Client: The target is a YaeQ family protein from Rhodocyclales: MALKATIFKVNLTVSDLDRGHFADYALTVARHPSENDQRMMVRILAFALFAGPDLAFGKGLSSDDECALQAIDAGGVLRQWVEVGQPDLTRIRKGAQRADAAIVLAYGGRAVDVWWEQMAPEVARFDNLTVLRLGAAEGEALAALAARNMQLNCTIQEGTVWLACGENSVEITLETLLSPAE

My starting minibinder is: NKALRMGKMIVKLAVFQYLYNQGFPERVFQEVNKLIDAFFKELKRKGEPFTEEKYKELEKEVLKVIRENQ

Here is the predicted structure of the unmutated complex.
Amino acid sequence: MALKATIFKVNLTVSDLDRGHFADYALTVARHPSENDQRMMVRILAFALFAGPDLAFGKGLSSDDECALQAIDAGGVLRQWVEVGQPDLTRIRKGAQRADAAIVLAYGGRAVDVWWEQMAPEVARFDNLTVLRLGAAEGEALAALAARNMQLNCTIQEGTVWLACGENSVEITLETLLSPAE
Amino acid sequence: NKALRMGKMIVKLAVFQYLYNQGFPERVFQEVNKLIDAFFKELKRKGEPFTEEKYKELEKEVLKVIRENQ
Repeated sequence: MALKATIFKVNLTVSDLDRGHFADYALTVARHPSENDQRMMVRILAFALFAGPDLAFGKGLSSDDECALQAIDAGGVLRQWVEVGQPDLTRIRKGAQRADAAIVLAYGGRAVDVWWEQMAPEVARFDNLTVLRLGAAEGEALAALAARNMQLNCTIQEGTVWLACGENSVEITLETLLSPAE
Repeated sequence: NKALRMGKMIVKLAVFQYLYNQGFPERVFQEVNKLIDAFFKELKRKGEPFTEEKYKELEKEVLKVIRENQ
């Protein structure tokens, strides 16, 4: 039997007041068999944070598209490479070396502390890398929003993200662990 | 401070919804966003609150940009 993803339908409104981006997205998101709701919702959060016409979920068909998200412009230039969770050095290096900007949105509670302690000295040399941290309680609250059909409203201002689905909402303040040079 | 941050958020959400409903291109969102940011940055620098008078002042500037892009 072939492995089956679970299909989620998401209508996402992004009001990114920092970038001046306002758009509606009708997304079909596959939650992979080995993926839990938290990881899927973190991928959706990352989509909202970096939303634009070129941004797409990685398909996982080759080493070139195994990232969580990537943005490739009309000229074929890889502008962004986005990882979620606690990627190893090989994946971070690939993104940082291939894309104009590489981003890691780290989550997983205290395990992030151990991961970052090991990773920070290894990735400090990448001047195009951003590492952001989602807190454990915020990640759990985000996961609780998951439903097969979601109407999500995302507002972003000054590093704070408000994500609402019906009566439920999550306020997220991402911690910056690493910023790009200059 | 929280009051200016909330006021800026409320203004931006209202203006962006209007621009979206009217079909303005992203360039206009960017221009208006910069205008609103600059306005609130100046209020913060001067320690001034976002009063009704300031709202009317900002509205006038935003409407000017909108007219220039219609």

Consultant: All the structures and binding outcomes here are computational estimates, and none has been measured.

Client: How would Q17R change the interaction with the target?

Consultant: It is predicted to strengthen it greatly. Both side chains, in the binder's first helix, only graze target F22. Nearby, binder Y20 gains contact with target A23 and shifts its hydrogen bond from target D24's side chain to its backbone, so the benefit may be indirect. This variant becomes the template.

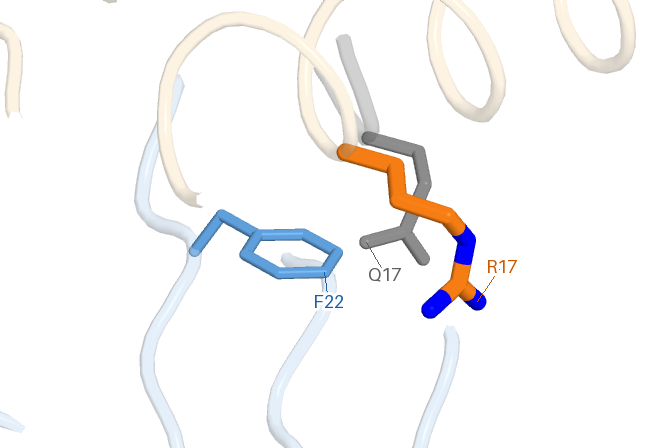
Q17R beside target F22, with the old side chain gray, the new one orange and target residues blue. In every panel, a dashed line is a polar contact in that particular model; only those that persist from model to model count as bonds in the text.

Client: How is the thermodynamic favourability of binding affected by F16N?

Consultant: In the model, it drops sharply. Binder F16 lies against target L17, G20 and F22, and with asparagine no reliable binding arrangement emerges. A small polar group probably cannot cover that greasy patch.

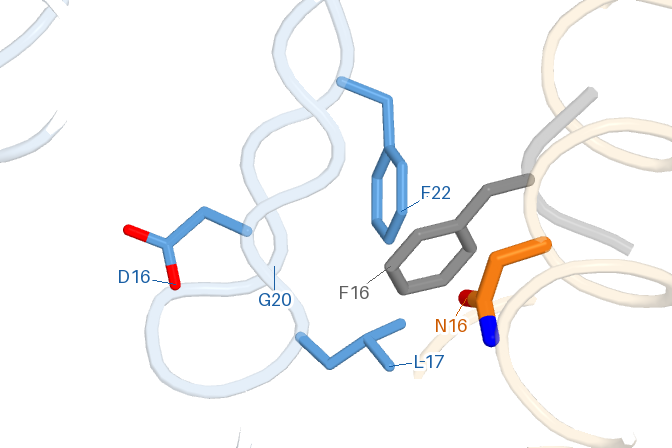
F16N with target D16, L17, G20 and F22.

Client: If E26Y were made, would binding suffer?

Consultant: Yes, predicted binding suffers badly. E26, in the binder's second helix, hydrogen-bonds to target H21. The variant has no dependable pose, perhaps because the bulky ring fits poorly there.

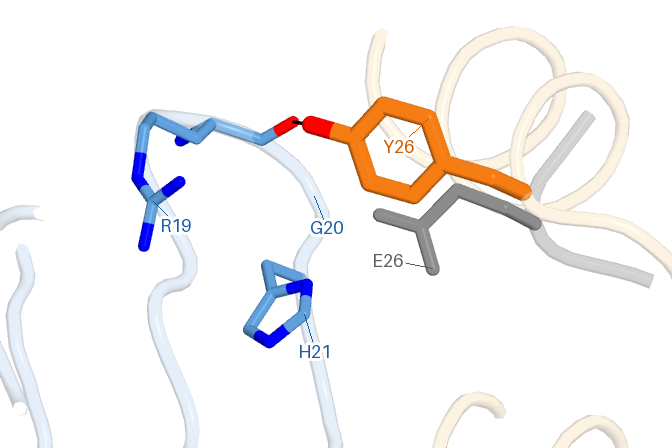
E26Y with target R19, G20 and H21.

Client: What would Q30A do to the interaction?

Consultant: It is expected to weaken it. Binder Q30 reaches from the second helix to hydrogen-bond with the backbone of target R19 and G20. Alanine has no polar tip and merely brushes G20, which likely explains the loss.

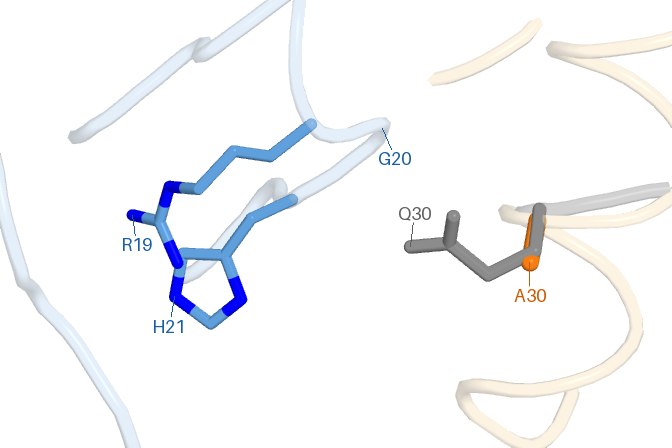
Q30A with target R19, G20 and H21.

Client: Does binding become more or less favourable with N21D?

Consultant: More favourable, by the prediction, though the contacts don't explain why. N21, in the binder's first helix, has no consistent partner. Aspartate puts a negative charge near the target's acidic D24, and the bond from binder E26 to target H21 disappears. The template now carries Q17R/N21D.

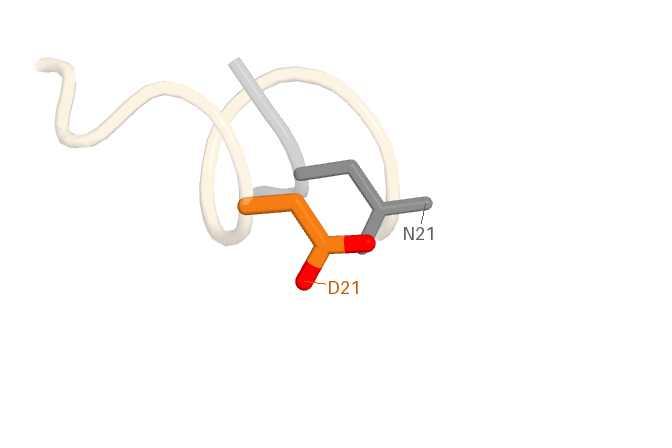
N21D, with no target residue close enough to be drawn.

Client: Would Y20F hurt binding?

Consultant: Yes, the computed loss is large. Binder Y20 rests on target F22, A23 and D24 and hydrogen-bonds to the D24 backbone. Phenylalanine loses that bond and the A23 contact. A salt bridge that binder R17 makes to target D24 in the current template also goes, suggesting that the hydroxyl secures this whole corner.

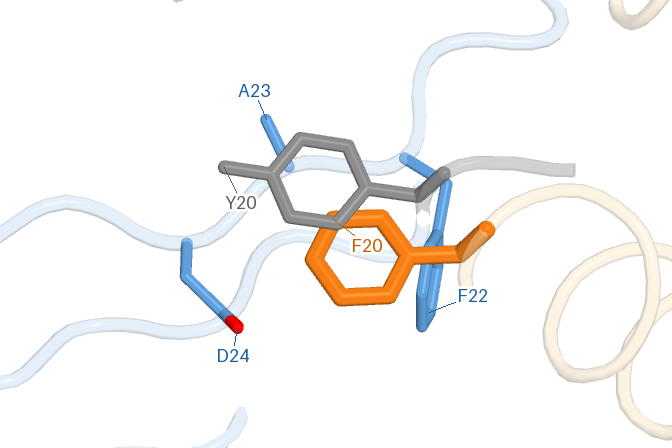
Y20F with target F22, A23 and D24.

Client: How would K12F alter the interaction?

Consultant: It should weaken it severely, as the model finds no convincing pose. K12, in the binder's first helix, lies along target L17 and hydrogen-bonds to its backbone. Phenylalanine offers a greasy surface but cannot donate that bond, which may be the problem.

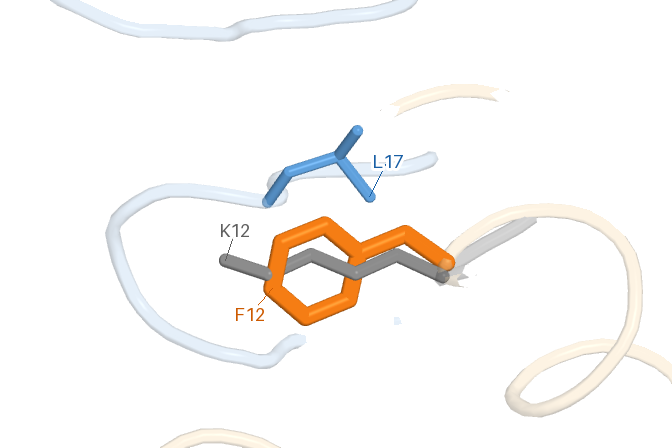
K12F laid onto the earlier design's pose, with target L17.

Client: What happens to the favourability of binding with F16W?

Consultant: It is predicted to fall steeply. Tryptophan keeps phenylalanine's contacts and adds target S15 and D16. However, binder K8 loses its salt bridge to target E158, binder K12 its bond to target L17, and binder F29 its contact with target F22. The larger ring seems to unseat its neighbours.

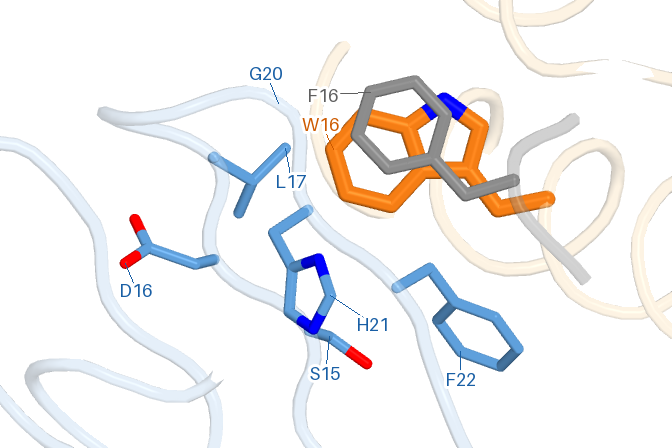
F16W with target S15, D16, L17, G20, H21 and F22.

Client: Would binding suffer with M9K?

Consultant: Yes, heavily, according to the model. M9, in the binder's first helix, nestles against target L17 and Q157, while the lysine variant has no credible pose. Burying a charge beside leucine is probably too costly.

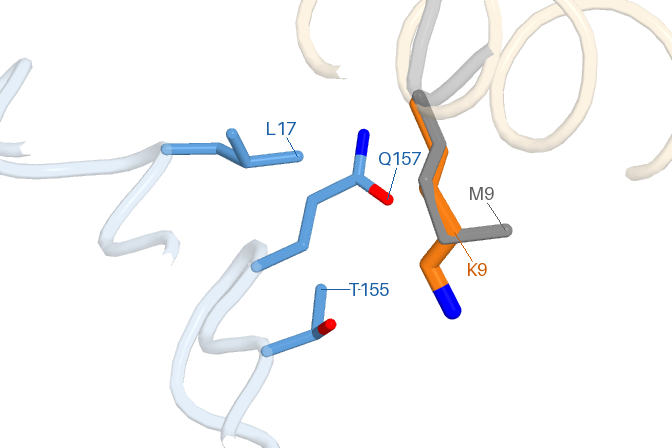
M9K laid onto the earlier design's pose, with target L17, T155 and Q157.

Client: How would R17D affect the interaction?

Consultant: It is expected to weaken it greatly. Binder R17 now leans on target F22 and pairs with target D24. With aspartate, no reliable pose remains, plausibly because a short acid replaces an attractive charge with a repulsive one.

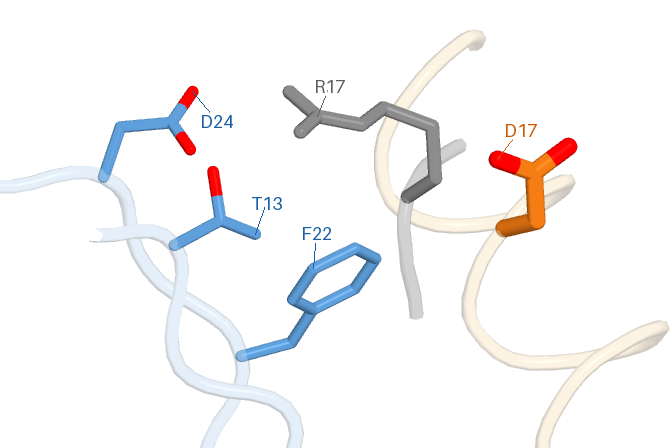
R17D with target T13, F22 and D24.

Client: Does favourability rise or fall with R5E?

Consultant: It falls a long way in the prediction. R5, early in the binder's first helix, hydrogen-bonds to the backbone of target Q157 and forms a salt bridge while lying against target E158. Glutamate loses these contacts and sets acid beside acid, likely causing repulsion. Binder E26 regains its bond to target H21, but that doesn't compensate.

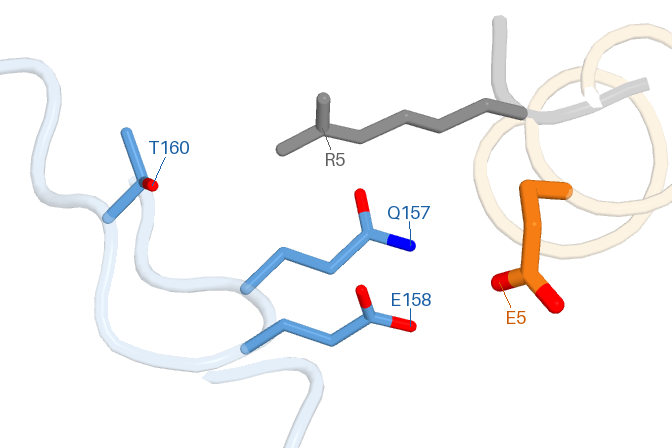
R5E with target Q157, E158 and T160.

Client: If Y20R were made, would binding be worse off?

Consultant: Yes, the modelled penalty is large, and no trustworthy pose emerges. Arginine can donate hydrogen bonds, but it probably cannot copy how tyrosine's rigid ring covers target F22 and A23 while presenting a hydroxyl to the D24 backbone.

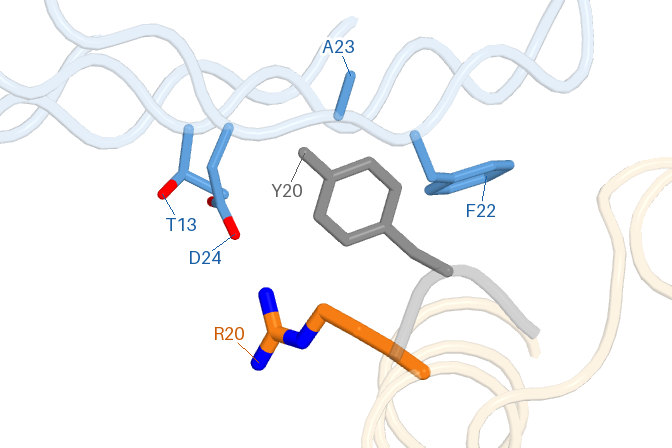
Y20R with target T13, F22, A23 and D24.

Client: What would F29I do to the interaction?

Consultant: It is predicted to strengthen it. F29, in the binder's second helix, presses on target F22, whereas isoleucine only skims G20 and F22. Binder E26 recovers its bond to target H21, and binder Q30 settles against target G20, so the smaller side chain may let this helix sit better. The template becomes Q17R/N21D/F29I.

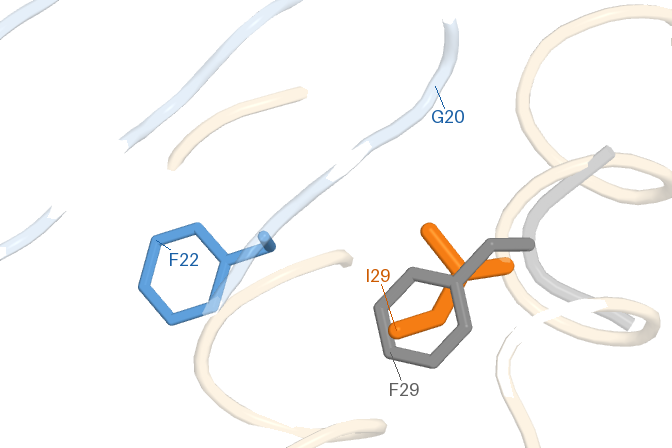
F29I with target G20 and F22.

Client: How does favourability respond to R17A?

Consultant: The computed value drops sharply. Alanine still touches target F22 but cannot form the salt bridge to target D24. Binder Q30 also loses its packing on target G20, while binder M9 picks up target W162. Together with R17D, this swap suggests that a long, positive side chain matters here.

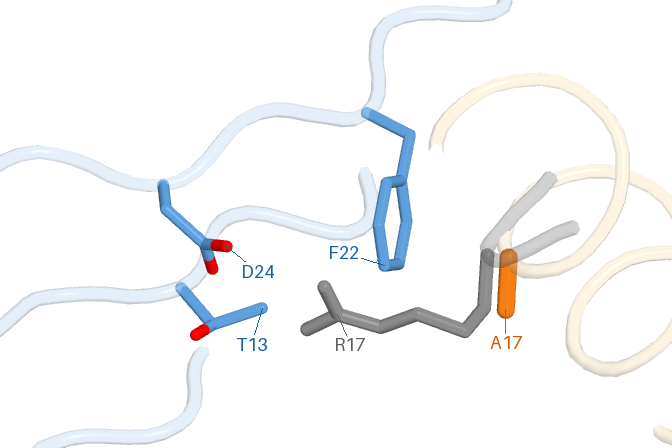
R17A with target T13, F22 and D24.

Client: Would K12M cost any binding?

Consultant: Yes, a great deal is predicted to be lost, with no dependable pose. Methionine resembles lysine's flexible stem but lacks its charged amine. As with K12F, the missing hydrogen bond to the target's L17 backbone is a likely cause.

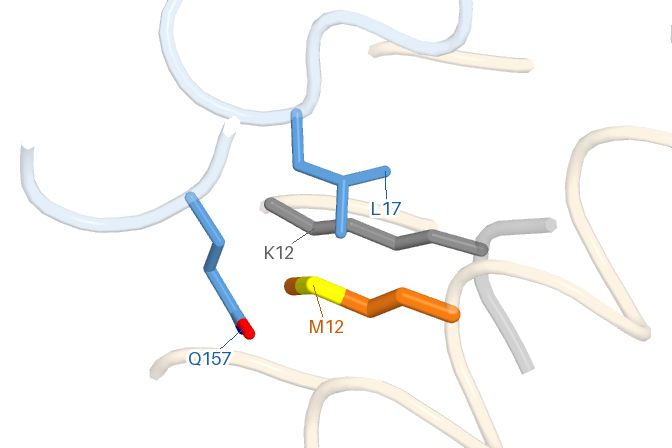
K12M with target L17 and Q157.

Client: How would R5L change the interaction?

Consultant: The prediction is that it would hardly change it. Leucine gives up arginine's hydrogen bond and salt bridge but packs against target Q157 and E158. Positive charge therefore looks optional here, and R5E probably suffers from its negative charge. The template keeps R5.

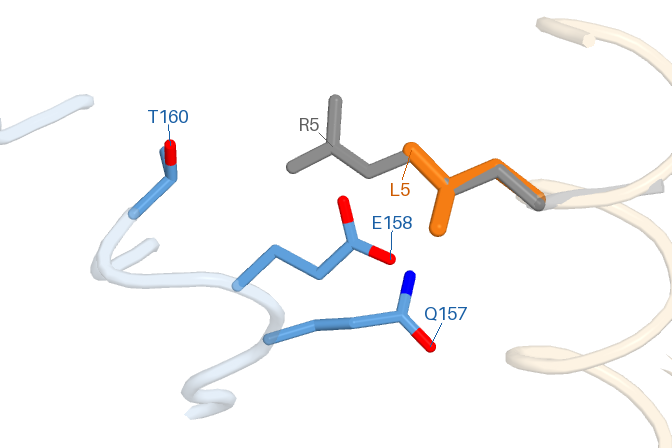
R5L with target Q157, E158 and T160.

Client: Which design comes out best overall?

Consultant: Q17R/N21D/F29I, which has a confidently modelled interface and is predicted to bind far better than the start: NKALRMGKMIVKLAVFRYLYDQGFPERVIQEVNKLIDAFFKELKRKGEPFTEEKYKELEKEVLKVIRENQ

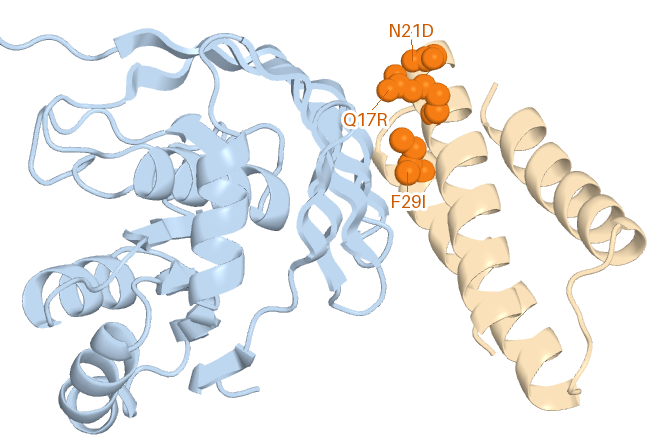
The final complex, with the target pale blue, the binder pale orange and side chains that differ from the start as orange spheres.

Client: So what does this target want from a binder?

Consultant: The predictions favour a nonpolar core over target L17, G20 and F22, made from binder M9, L13 and F16, although L13 is untested. Phenylalanine suits position 16 better than smaller, polar asparagine or larger tryptophan, and isoleucine beats phenylalanine at 29.

Around that core, they favour hydrogen bonds to the target's backbone from binder K12 and Y20, along with glutamine at 30, arginine at 17 facing target D24, and glutamate at 26 facing target H21. Aspartate at binder position 21 helps for unclear reasons, and position 5 accepts arginine or leucine.

They argue against acids at binder positions 5 and 17, lysine at 9, tyrosine at 26, and swaps that strip the polar tip from 12, 17, 20 or 30.